# Mutating a nanobody against the PqqA binding protein

The target is the PqqA binding protein from Alphaproteobacteria: MAGAVVFGEDSVPHLPRGVRLKFDTPRDQWVLLAPERMFVLDEIAHEIIKCCDGEANVAAIVDDLSGRFEAPRDAVAKDVIALLQDFADKGVMDA

The starting nanobody, numbered sequentially like the target: DVQLQASGGGSVQAGGSLRLSCVASQNLPDDYEMGWYRQVPGSQRERVALIKNSLILYAGSVEGRFTISRDNAKNSIYLQMNNLKPEDSAVYYCRALKGRSYWGQGTQVTVSS

Structure prediction before any mutation:
Amino acid sequence: MAGAVVFGEDSVPHLPRGVRLKFDTPRDQWVLLAPERMFVLDEIAHEIIKCCDGEANVAAIVDDLSGRFEAPRDAVAKDVIALLQDFADKGVMDA
Amino acid sequence: DVQLQASGGGSVQAGGSLRLSCVASQNLPDDYEMGWYRQVPGSQRERVALIKNSLILYAGSVEGRFTISRDNAKNSIYLQMNNLKPEDSAVYYCRALKGRSYWGQGTQVTVSS
């Protein structure tokens, strides 16, 4: 159970070992590749995951994305944290 | 299976406006990412605007001129295109994405100088 990780603005997200981004050219979409699983990413999820480098915390990621997304900062923070928590629950995001 | 129908294309002079519509065959919750893409013959399809939940992302070339919106009661998204330029001429496609990608048929936008 992946319930030990709870994302907040101080969390520093990164992809776990063996999980990587790949563009699926035949299907024109980004995916997260894990050892025995593949997760299709929408474009907004891809933009968020590109920021998850193990160095920036969620607050910094949200600040950067708020400059690029047309949405209030609190809406960006909520959606970023929800996405990261969902992927952590699936075993494809660590902090 | 989701089907998307794009419409609203046409010809307009530079500086003009057009509104594109994309109607889905079924209700799509807000966590479906929907968006508009465009393609000029001989080029790759480029992302124009995305909407998912409260988040909206525009291509830099259209920021401030184009507005994407969603009306869930009508199973639709729209692209309001203002201050159109000749370089906006392309076939415009709508897309819905969750787990897999669904594409609408294109609608031609032609902007003359």
């Amino acid at each position: 159970m992946a319930g030990a990780v709870v994302f907040g603005e101080d969390s520093v997200p990164h992809l776990p070992r063996g999980v990587r981004l790949k563009f699926d050219t035949p299907r024109d979409q980004w995916v997260l590749l894990a050892p025995e699983r593949m997760f299709v990413l929408d474009e907004i999820a891809h933009e968020i995951i590109k920021c998850c480098d193990g160095e920036a915390n969620v607050a910094a990621i949200v600040d950067d994305l708020s400059g690029r997304f047309e949405a209030p900062r609190d809406a960006v923070a909520k959606d970023v944290i929800a996405l990261l928590q969902d992927f952590a629950d699936k075993g494809v995001m660590d902090a | 299976d989701v089907q998307l129908q794009a419409s609203g294309g046409g010809s307009v002079q530079a500086g003009g406006s057009l509104r594109l519509s994309c109607v889905a065959s079924q209700n799509l919750p807000d966590d479906y990412e929907m968006g508009w893409y465009r393609q000029v013959p001989g080029s790759q399809r480029e992302r124009v605007a995305l909407i998912k939940n409260s988040l909206i992302l525009y291509a830099g070339s259209v920021e401030g001129r184009f507005t994407i919106s969603r009306d869930n009661a009508k199973n639709s998204i729209y692209l309001q295109m203002n201050n159109l330029k000749p370089e906006d001429s392309a076939v415009y496609y709508c897309r819905a994405l969750k787990g897999r990608s669904y594409w609408g048929q294109g609608t031609q936008v032609t902007v003359s100088s």

Every structure and outcome here comes from a prediction model, and none is measured at the bench.

## CDR2 and the target's helices

The first mutant combines I51L, N53Y and S54N in CDR2, and is inferior by the score. Tyr53 now rests against the target's Asp79, Asn54 hydrogen-bonds to it as serine does, and residue 51 still only grazes the target's Ile44. Farther away, the binder's Arg47 and Arg95 lose salt bridges to the target's Glu47 and Glu43, respectively, which may outweigh the local gains. The starting design remains the parent.

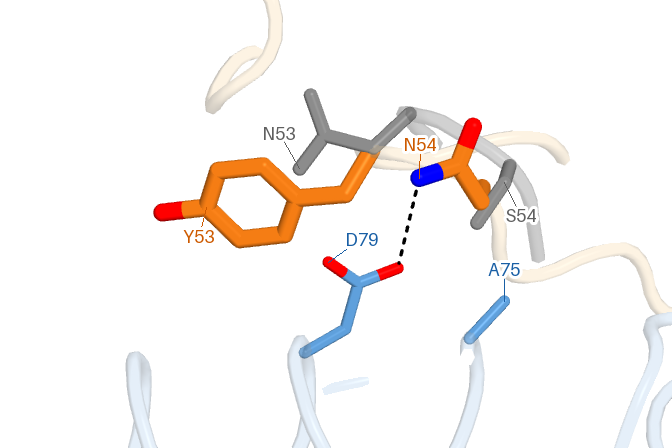
S54N and N53Y near the target's Ala75 and Asp79, with old side chains in gray, new ones in orange and target residues in blue. Here and below, any dashes link polar atoms that lie close in one sampled model; the text follows the consensus of the predictions, so the two can differ.

N53S with L57I is predicted to be deleterious. Ser53, like asparagine, hardly reaches the target's Asp79. Ile57 keeps leucine's contact with the target's Phe69 and adds Ile44, but the neighboring binder residue Ile56 stops packing against the target's Glu70. These small shifts do not clearly explain the decline.

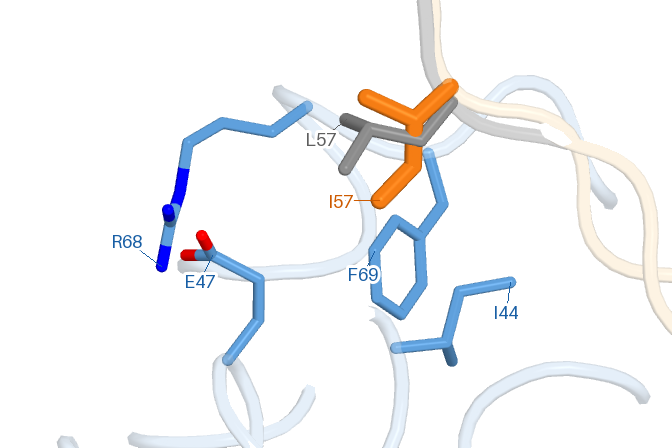
L57I beside the target's Ile44, Glu47, Arg68 and Phe69.

A mutant carrying I51F and L57K is far less likely to bind, by the model. Phe51 stays almost clear of the target. Lys57 still lies against the target's Phe69 and pairs with Glu47, but also brings a positive charge close to Arg68. The binder's Arg47 loses its own bridge to Glu47, perhaps through competition, and its Arg95 lets go of the target's Asp28 and Glu43.

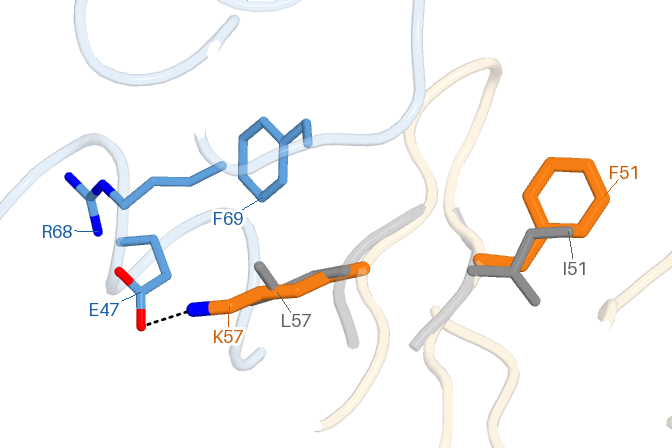
L57K and I51F, with the target's Glu47, Arg68 and Phe69.

L50K on its own is predicted to be strongly deleterious. The parent's Leu50 sits against the target's Glu43 and Ile44, whereas with lysine the model cannot place the binder reliably. Despite the nearby acid, this position probably suits a nonpolar side chain, since burying a charge is costly.

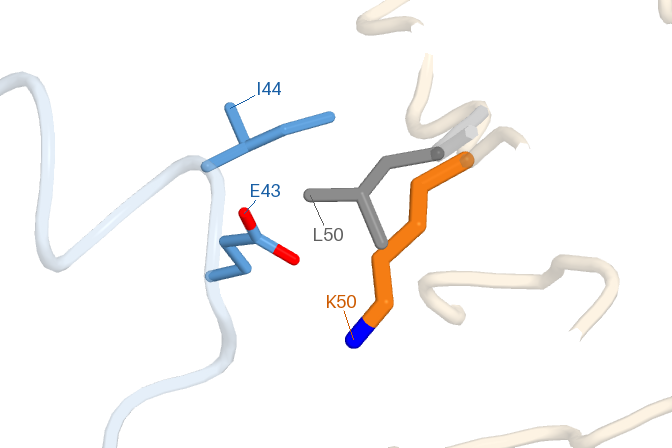
L50K next to the target's Glu43 and Ile44.

Mutation L55F yields a design that is inferior by the score. Leu55 nestles among the target's Ile44, Phe69, Val76 and Asp79, a largely hydrophobic pocket. Phenylalanine keeps these contacts and reaches Ile48 too, but the binder's Ile56 loses its packing on the target's Glu70, and the binder's Glu63 comes close to that same acid. The larger ring may shift how the loop sits.

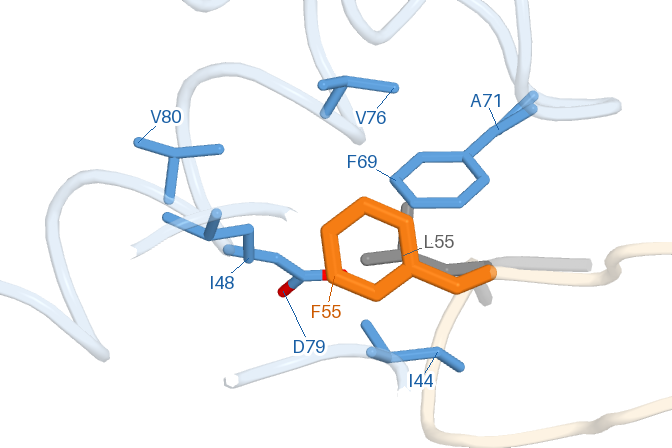
L55F among the target's Ile44, Ile48, Phe69, Val76 and Asp79.

Together, N53T, L55F and Y58N make the nanobody less likely to bind, by the model. Phe55 meets the same target residues as leucine, and Thr53 only brushes Asp79. Asn58 forms a hydrogen bond to the target's Glu70, which tyrosine scarcely touches. The contacts show no obvious fault, though the result agrees with that of L55F alone.

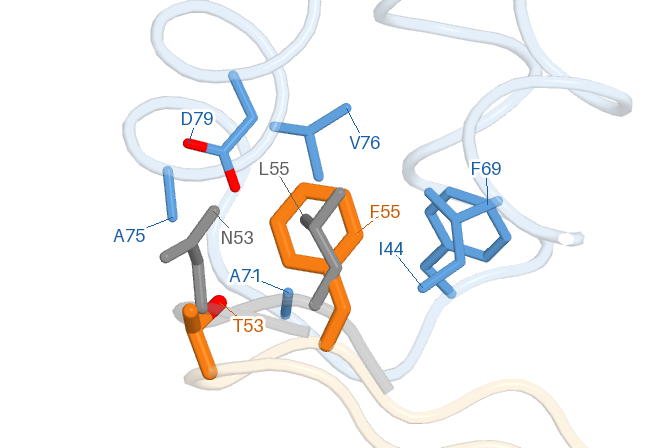
L55F and N53T, with the target's Ile44, Phe69, Val76 and Asp79.

## Around the target's Asp42 and Phe69

In CDR3, L97Y is predicted to be deleterious. Tyrosine packs against the target's Asp42 just as leucine does, so the ring and hydroxyl find no new partner. The binder's Arg95 loses its hydrogen bond to the backbone of the target's Asp28, while the binder's Glu33 gains contact with Ile44. The cause of the decline is unclear.

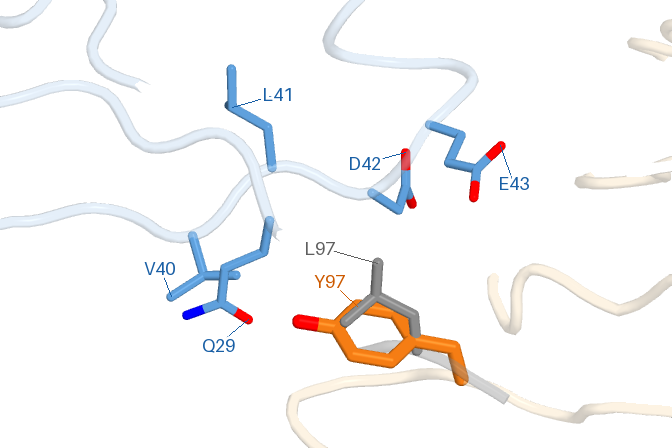
L97Y near the target's Val40, Leu41 and Asp42.

Back in CDR2, the S54R mutant is superior by the score. Ser54 hydrogen-bonds to the target's Asp79, while the longer arginine forms a salt bridge with Asp74 and lies along Ala75. The binder's Asn53 takes over hydrogen bonding to Asp79, and its Leu55 also gains Ala75. A long, positive side chain appears to suit this acidic helix. This mutant becomes the parent.

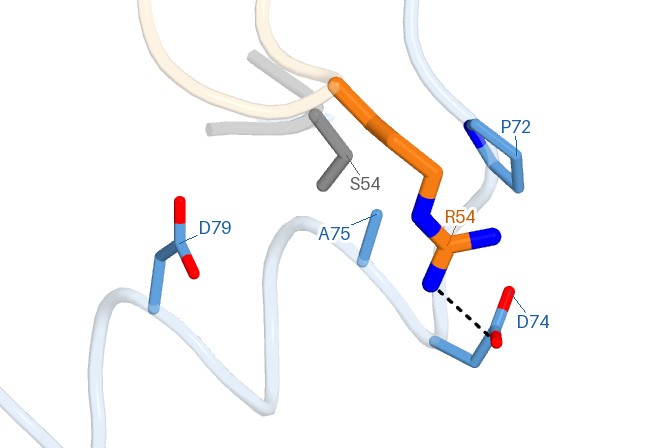
S54R with the target's Pro72, Asp74, Ala75 and Asp79.

Pairing E33R in CDR1 with L55W leaves the binder much less likely to bind, by the model, which settles on no dependable arrangement for the complex. In the parent, Glu33 hydrogen-bonds to the backbone of the target's Glu43 and Ile44, and Leu55 fills the hydrophobic pocket. Arginine cannot accept those hydrogen bonds and tryptophan may be too bulky, so either mutation could be responsible.

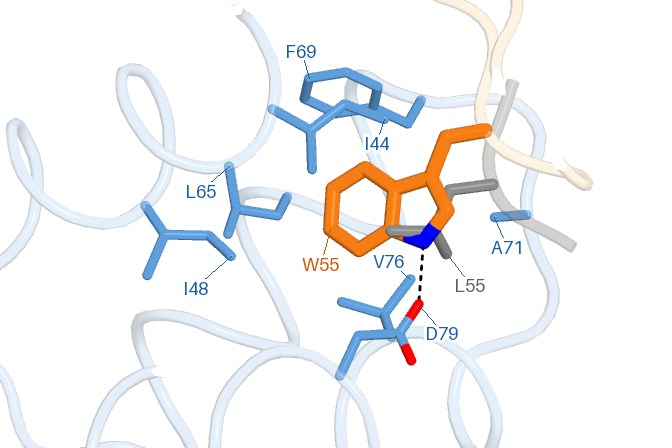
L55W among the target's Ile44, Ile48, Leu65, Phe69 and Val76.

L57I, now made alone, is inferior to the parent by the score. Both side chains touch the target's Phe69, but in the mutant the binder's Leu50 loses contact with the target's Ile44. Isoleucine branches closer to the backbone and may fit this spot less well, which would also account for the earlier mutant containing it.

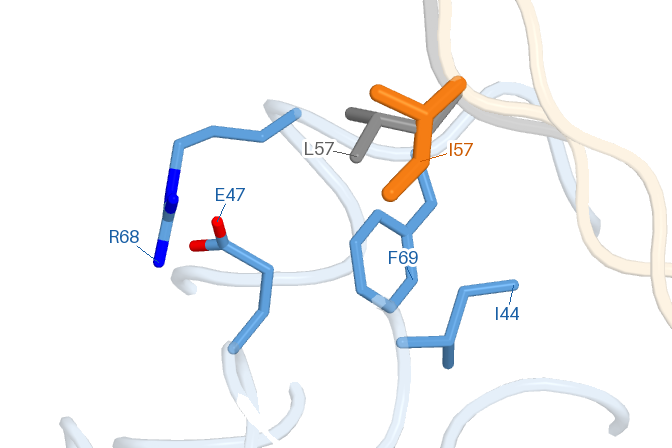
L57I with the target's Ile44, Glu47, Arg68 and Phe69.

The combination of L57D and R95H is predicted to be highly deleterious. The nanobody docks differently, with Asp57 leaving the target's Phe69 to pair with Arg37 and Lys90 and lie against Phe39. His95 makes no consistent contact, whereas arginine holds the target's Glu43 and the Asp28 backbone. Losing a hydrophobic contact and a salt bridge together plausibly undermines the original binding mode.

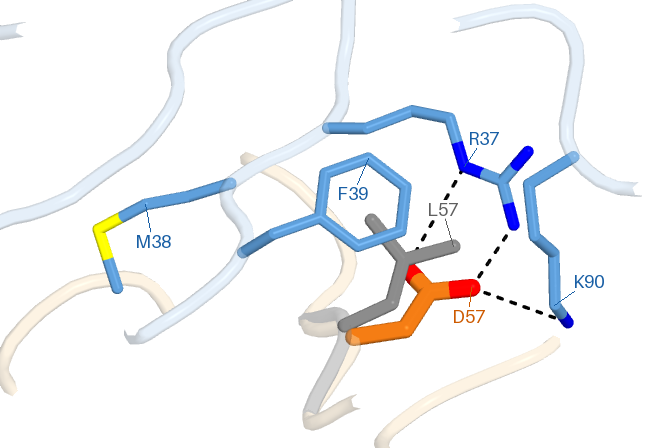
L57D near the target's Arg37, Phe39 and Lys90, with the old binder laid onto the new pose.

## The target's strands and hydrophobic pocket

L97F is predicted to be neutral, and the parent is kept. Phenylalanine extends leucine's contact with the target's Asp42 to Val40 and Leu41, while the binder's Arg95 loses its hydrogen bond to the Asp28 backbone. Gain and loss may cancel. The ring seems better tolerated without tyrosine's hydroxyl, although the two mutants have different parents.

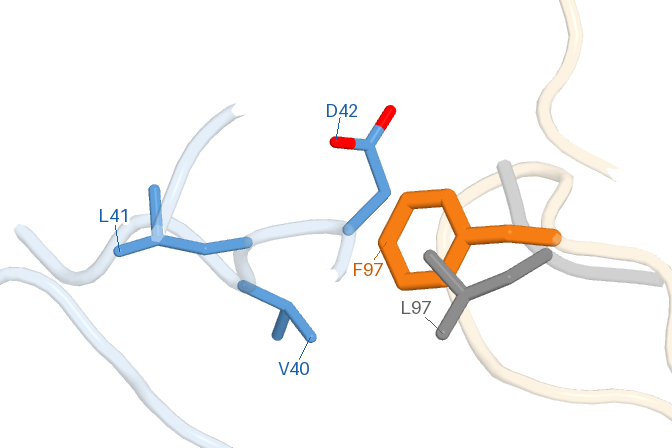
L97F beside the target's Val40, Leu41 and Asp42.

With R54G and L55R, the design is far inferior by the score, and its placement on the target becomes uncertain. Glycine has no side chain to pair with the target's Asp74 or cover Ala75. Arginine at 55 would put a charge where leucine meets the target's Ile44, Phe69 and Val76. Both changes look costly, but their effects cannot be separated.

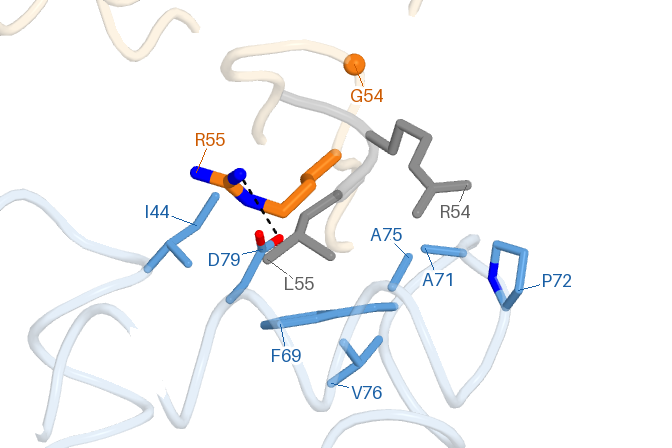
L55R and R54G, with the target's Ile44, Phe69, Ala75, Val76 and Asp79.

The CDR3 mutations L97I, G99N and S101Q give a mutant that is more likely to bind, by the model. Ile97 retains the contact with the target's Asp42, and Asn99, like glycine, only skims Val40. Where Ser101 barely reaches the target's Gln29, glutamine hydrogen-bonds to it and to the Arg27 backbone. The binder's Arg95 again loses its bond to the target's Asp28. Glutamine's longer reach is a plausible source of the gain, but it is not tested alone. All three mutations pass into the new parent.

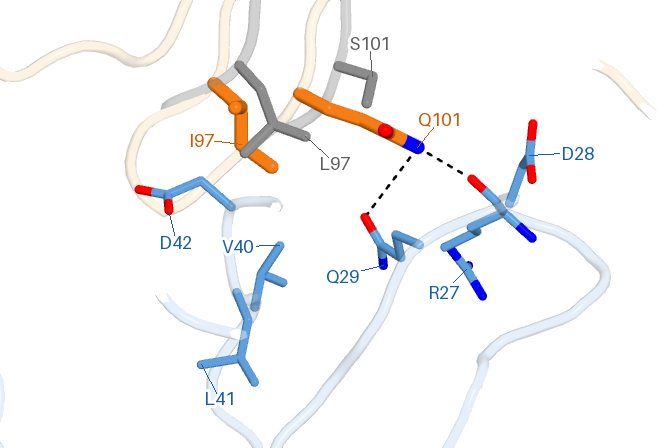
L97I and S101Q, with the target's Arg27, Gln29, Val40 and Asp42.

## Around the target's Glu43 and Ile44

The L50Y mutant is much less likely to bind, by the model. Leu50 packs against the target's Glu43 in this parent, and with tyrosine no trustworthy complex emerges. As with lysine, a polar tip may be hard to accommodate here.

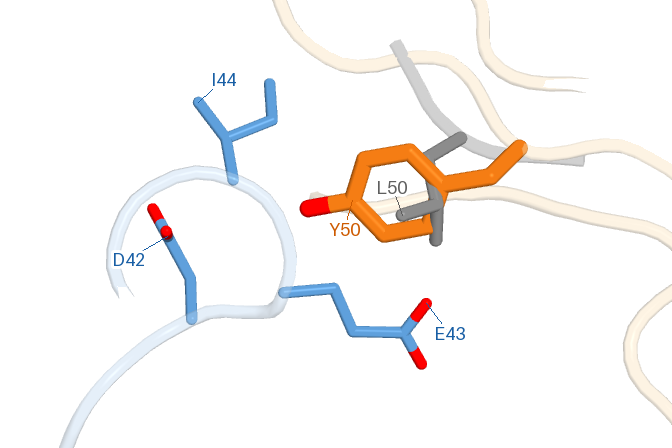
L50Y near the target's Asp42, Glu43 and Ile44.

E33N together with I56K is predicted to be strongly deleterious. Lys56 preserves isoleucine's packing and backbone hydrogen bond with the target's Glu70. Asn33 removes a like-charge contact with the target's Asp42, but loses the hydrogen bonds to the Glu43 and Ile44 backbone. Those residues begin a helix, where exposed backbone NH groups welcome a carboxylate. This points to E33N, though neither mutation is isolated.

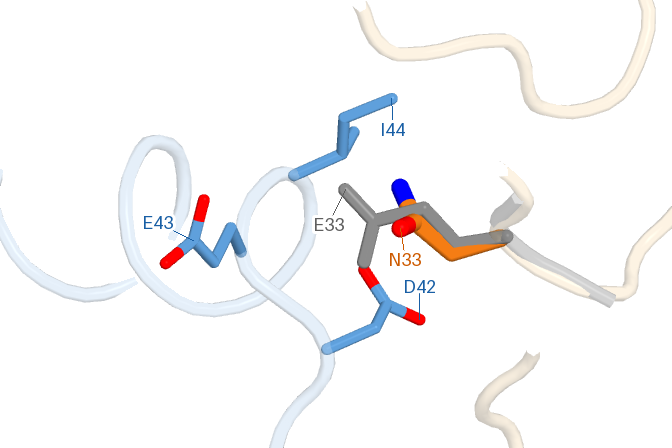
E33N beside the target's Asp42, Glu43 and Ile44.

By the score, the mutant with K52Q and N53K is far inferior. Lys52 forms a salt bridge with the target's Asp42 and packs against it and Ile44, whereas glutamine offers only a hydrogen bond to Asp42. Lys53 touches the target's Asp79 but loses asparagine's hydrogen bond and makes no salt bridge. The binder's Arg54 also parts from the target's Asp74, and its Leu55 from Ala75. Moving the positive charge along by one residue seems to loosen the loop's hold.

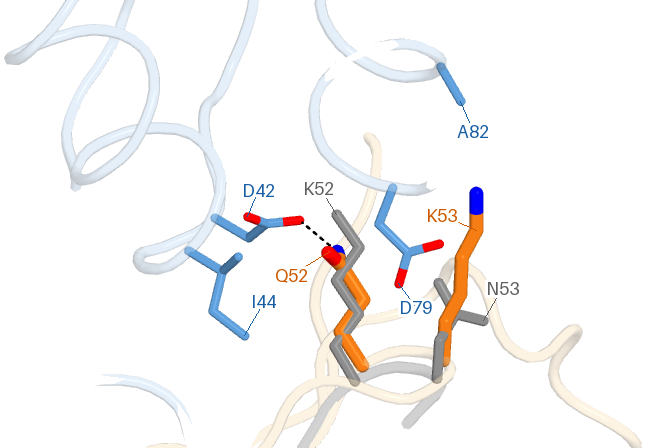
K52Q and N53K, with the target's Asp42, Ile44 and Asp79.

L50F combined with L55I is predicted to be beneficial. Phe50 lies against the target's Glu43, as leucine does. Ile55 keeps the target's Ile44, Phe69, Val76 and Asp79, and trades Ala75 for Ala71. The binder's Leu57 gains contact with the target's Glu43 and Ile44, while its Lys52 loses Ile44. The nonpolar side chains may fit together more snugly, though neither mutation can be credited alone. Both are kept.

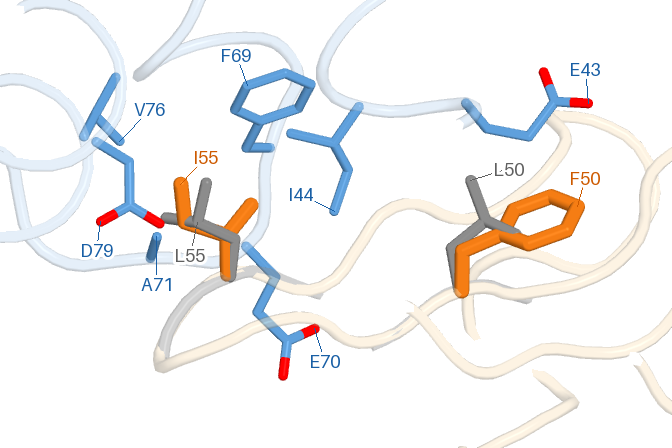
L55I and L50F, with the target's Glu43, Ile44, Phe69, Ala71 and Val76.

## What the predictions favor

The best design carries L50F, S54R, L55I, L97I, G99N and S101Q. It is far more likely to bind than the starting nanobody, by the model, and its interface is predicted with confidence.

Its sequence: DVQLQASGGGSVQAGGSLRLSCVASQNLPDDYEMGWYRQVPGSQRERVAFIKNRIILYAGSVEGRFTISRDNAKNSIYLQMNNLKPEDSAVYYCRAIKNRQYWGQGTQVTVSS

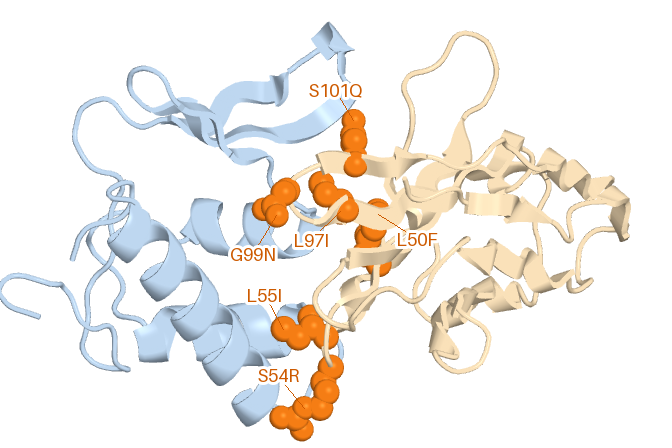
The whole final complex, with the target in pale blue, the binder in pale orange and side chains that differ from the start as orange spheres.

The predictions favor a nonpolar center in CDR2. Binder position 55 suits leucine or isoleucine in the pocket formed by the target's Ile44, Phe69 and Val76. Position 57 does best with leucine against Phe69, and position 50 accepts leucine or, alongside Ile55, phenylalanine against Glu43. The backbone of binder residue 56 pairs with that of the target's Glu70.

Around this center, the model prefers well-placed positive charges: the binder's Lys52 at the target's Asp42, Arg54 at Asp74, and framework residues Arg47 at Glu43 and Glu47 and Arg45 at Asp28. Hydrogen bonds come from the binder's Tyr37 to Glu43, Asn53 to Asp79, and Gln101 to Gln29 and the Arg27 backbone, while Ile97 covers the target's Val40 and Asp42. The binder's Glu33 appears worth keeping for its bonds to the target's helix backbone, despite the acids around it.

The predictions argue against lysine or tyrosine at binder position 50, phenylalanine at 55, isoleucine at 57 and tyrosine at 97. Mutants with tryptophan at 55, a charge at 55 or 57, or a replacement for Glu33 or Lys52 also fare very poorly, though always with a second mutation present. On this acidic surface, extra positive charge seems to help only where it reaches a free partner and leaves the nonpolar center intact.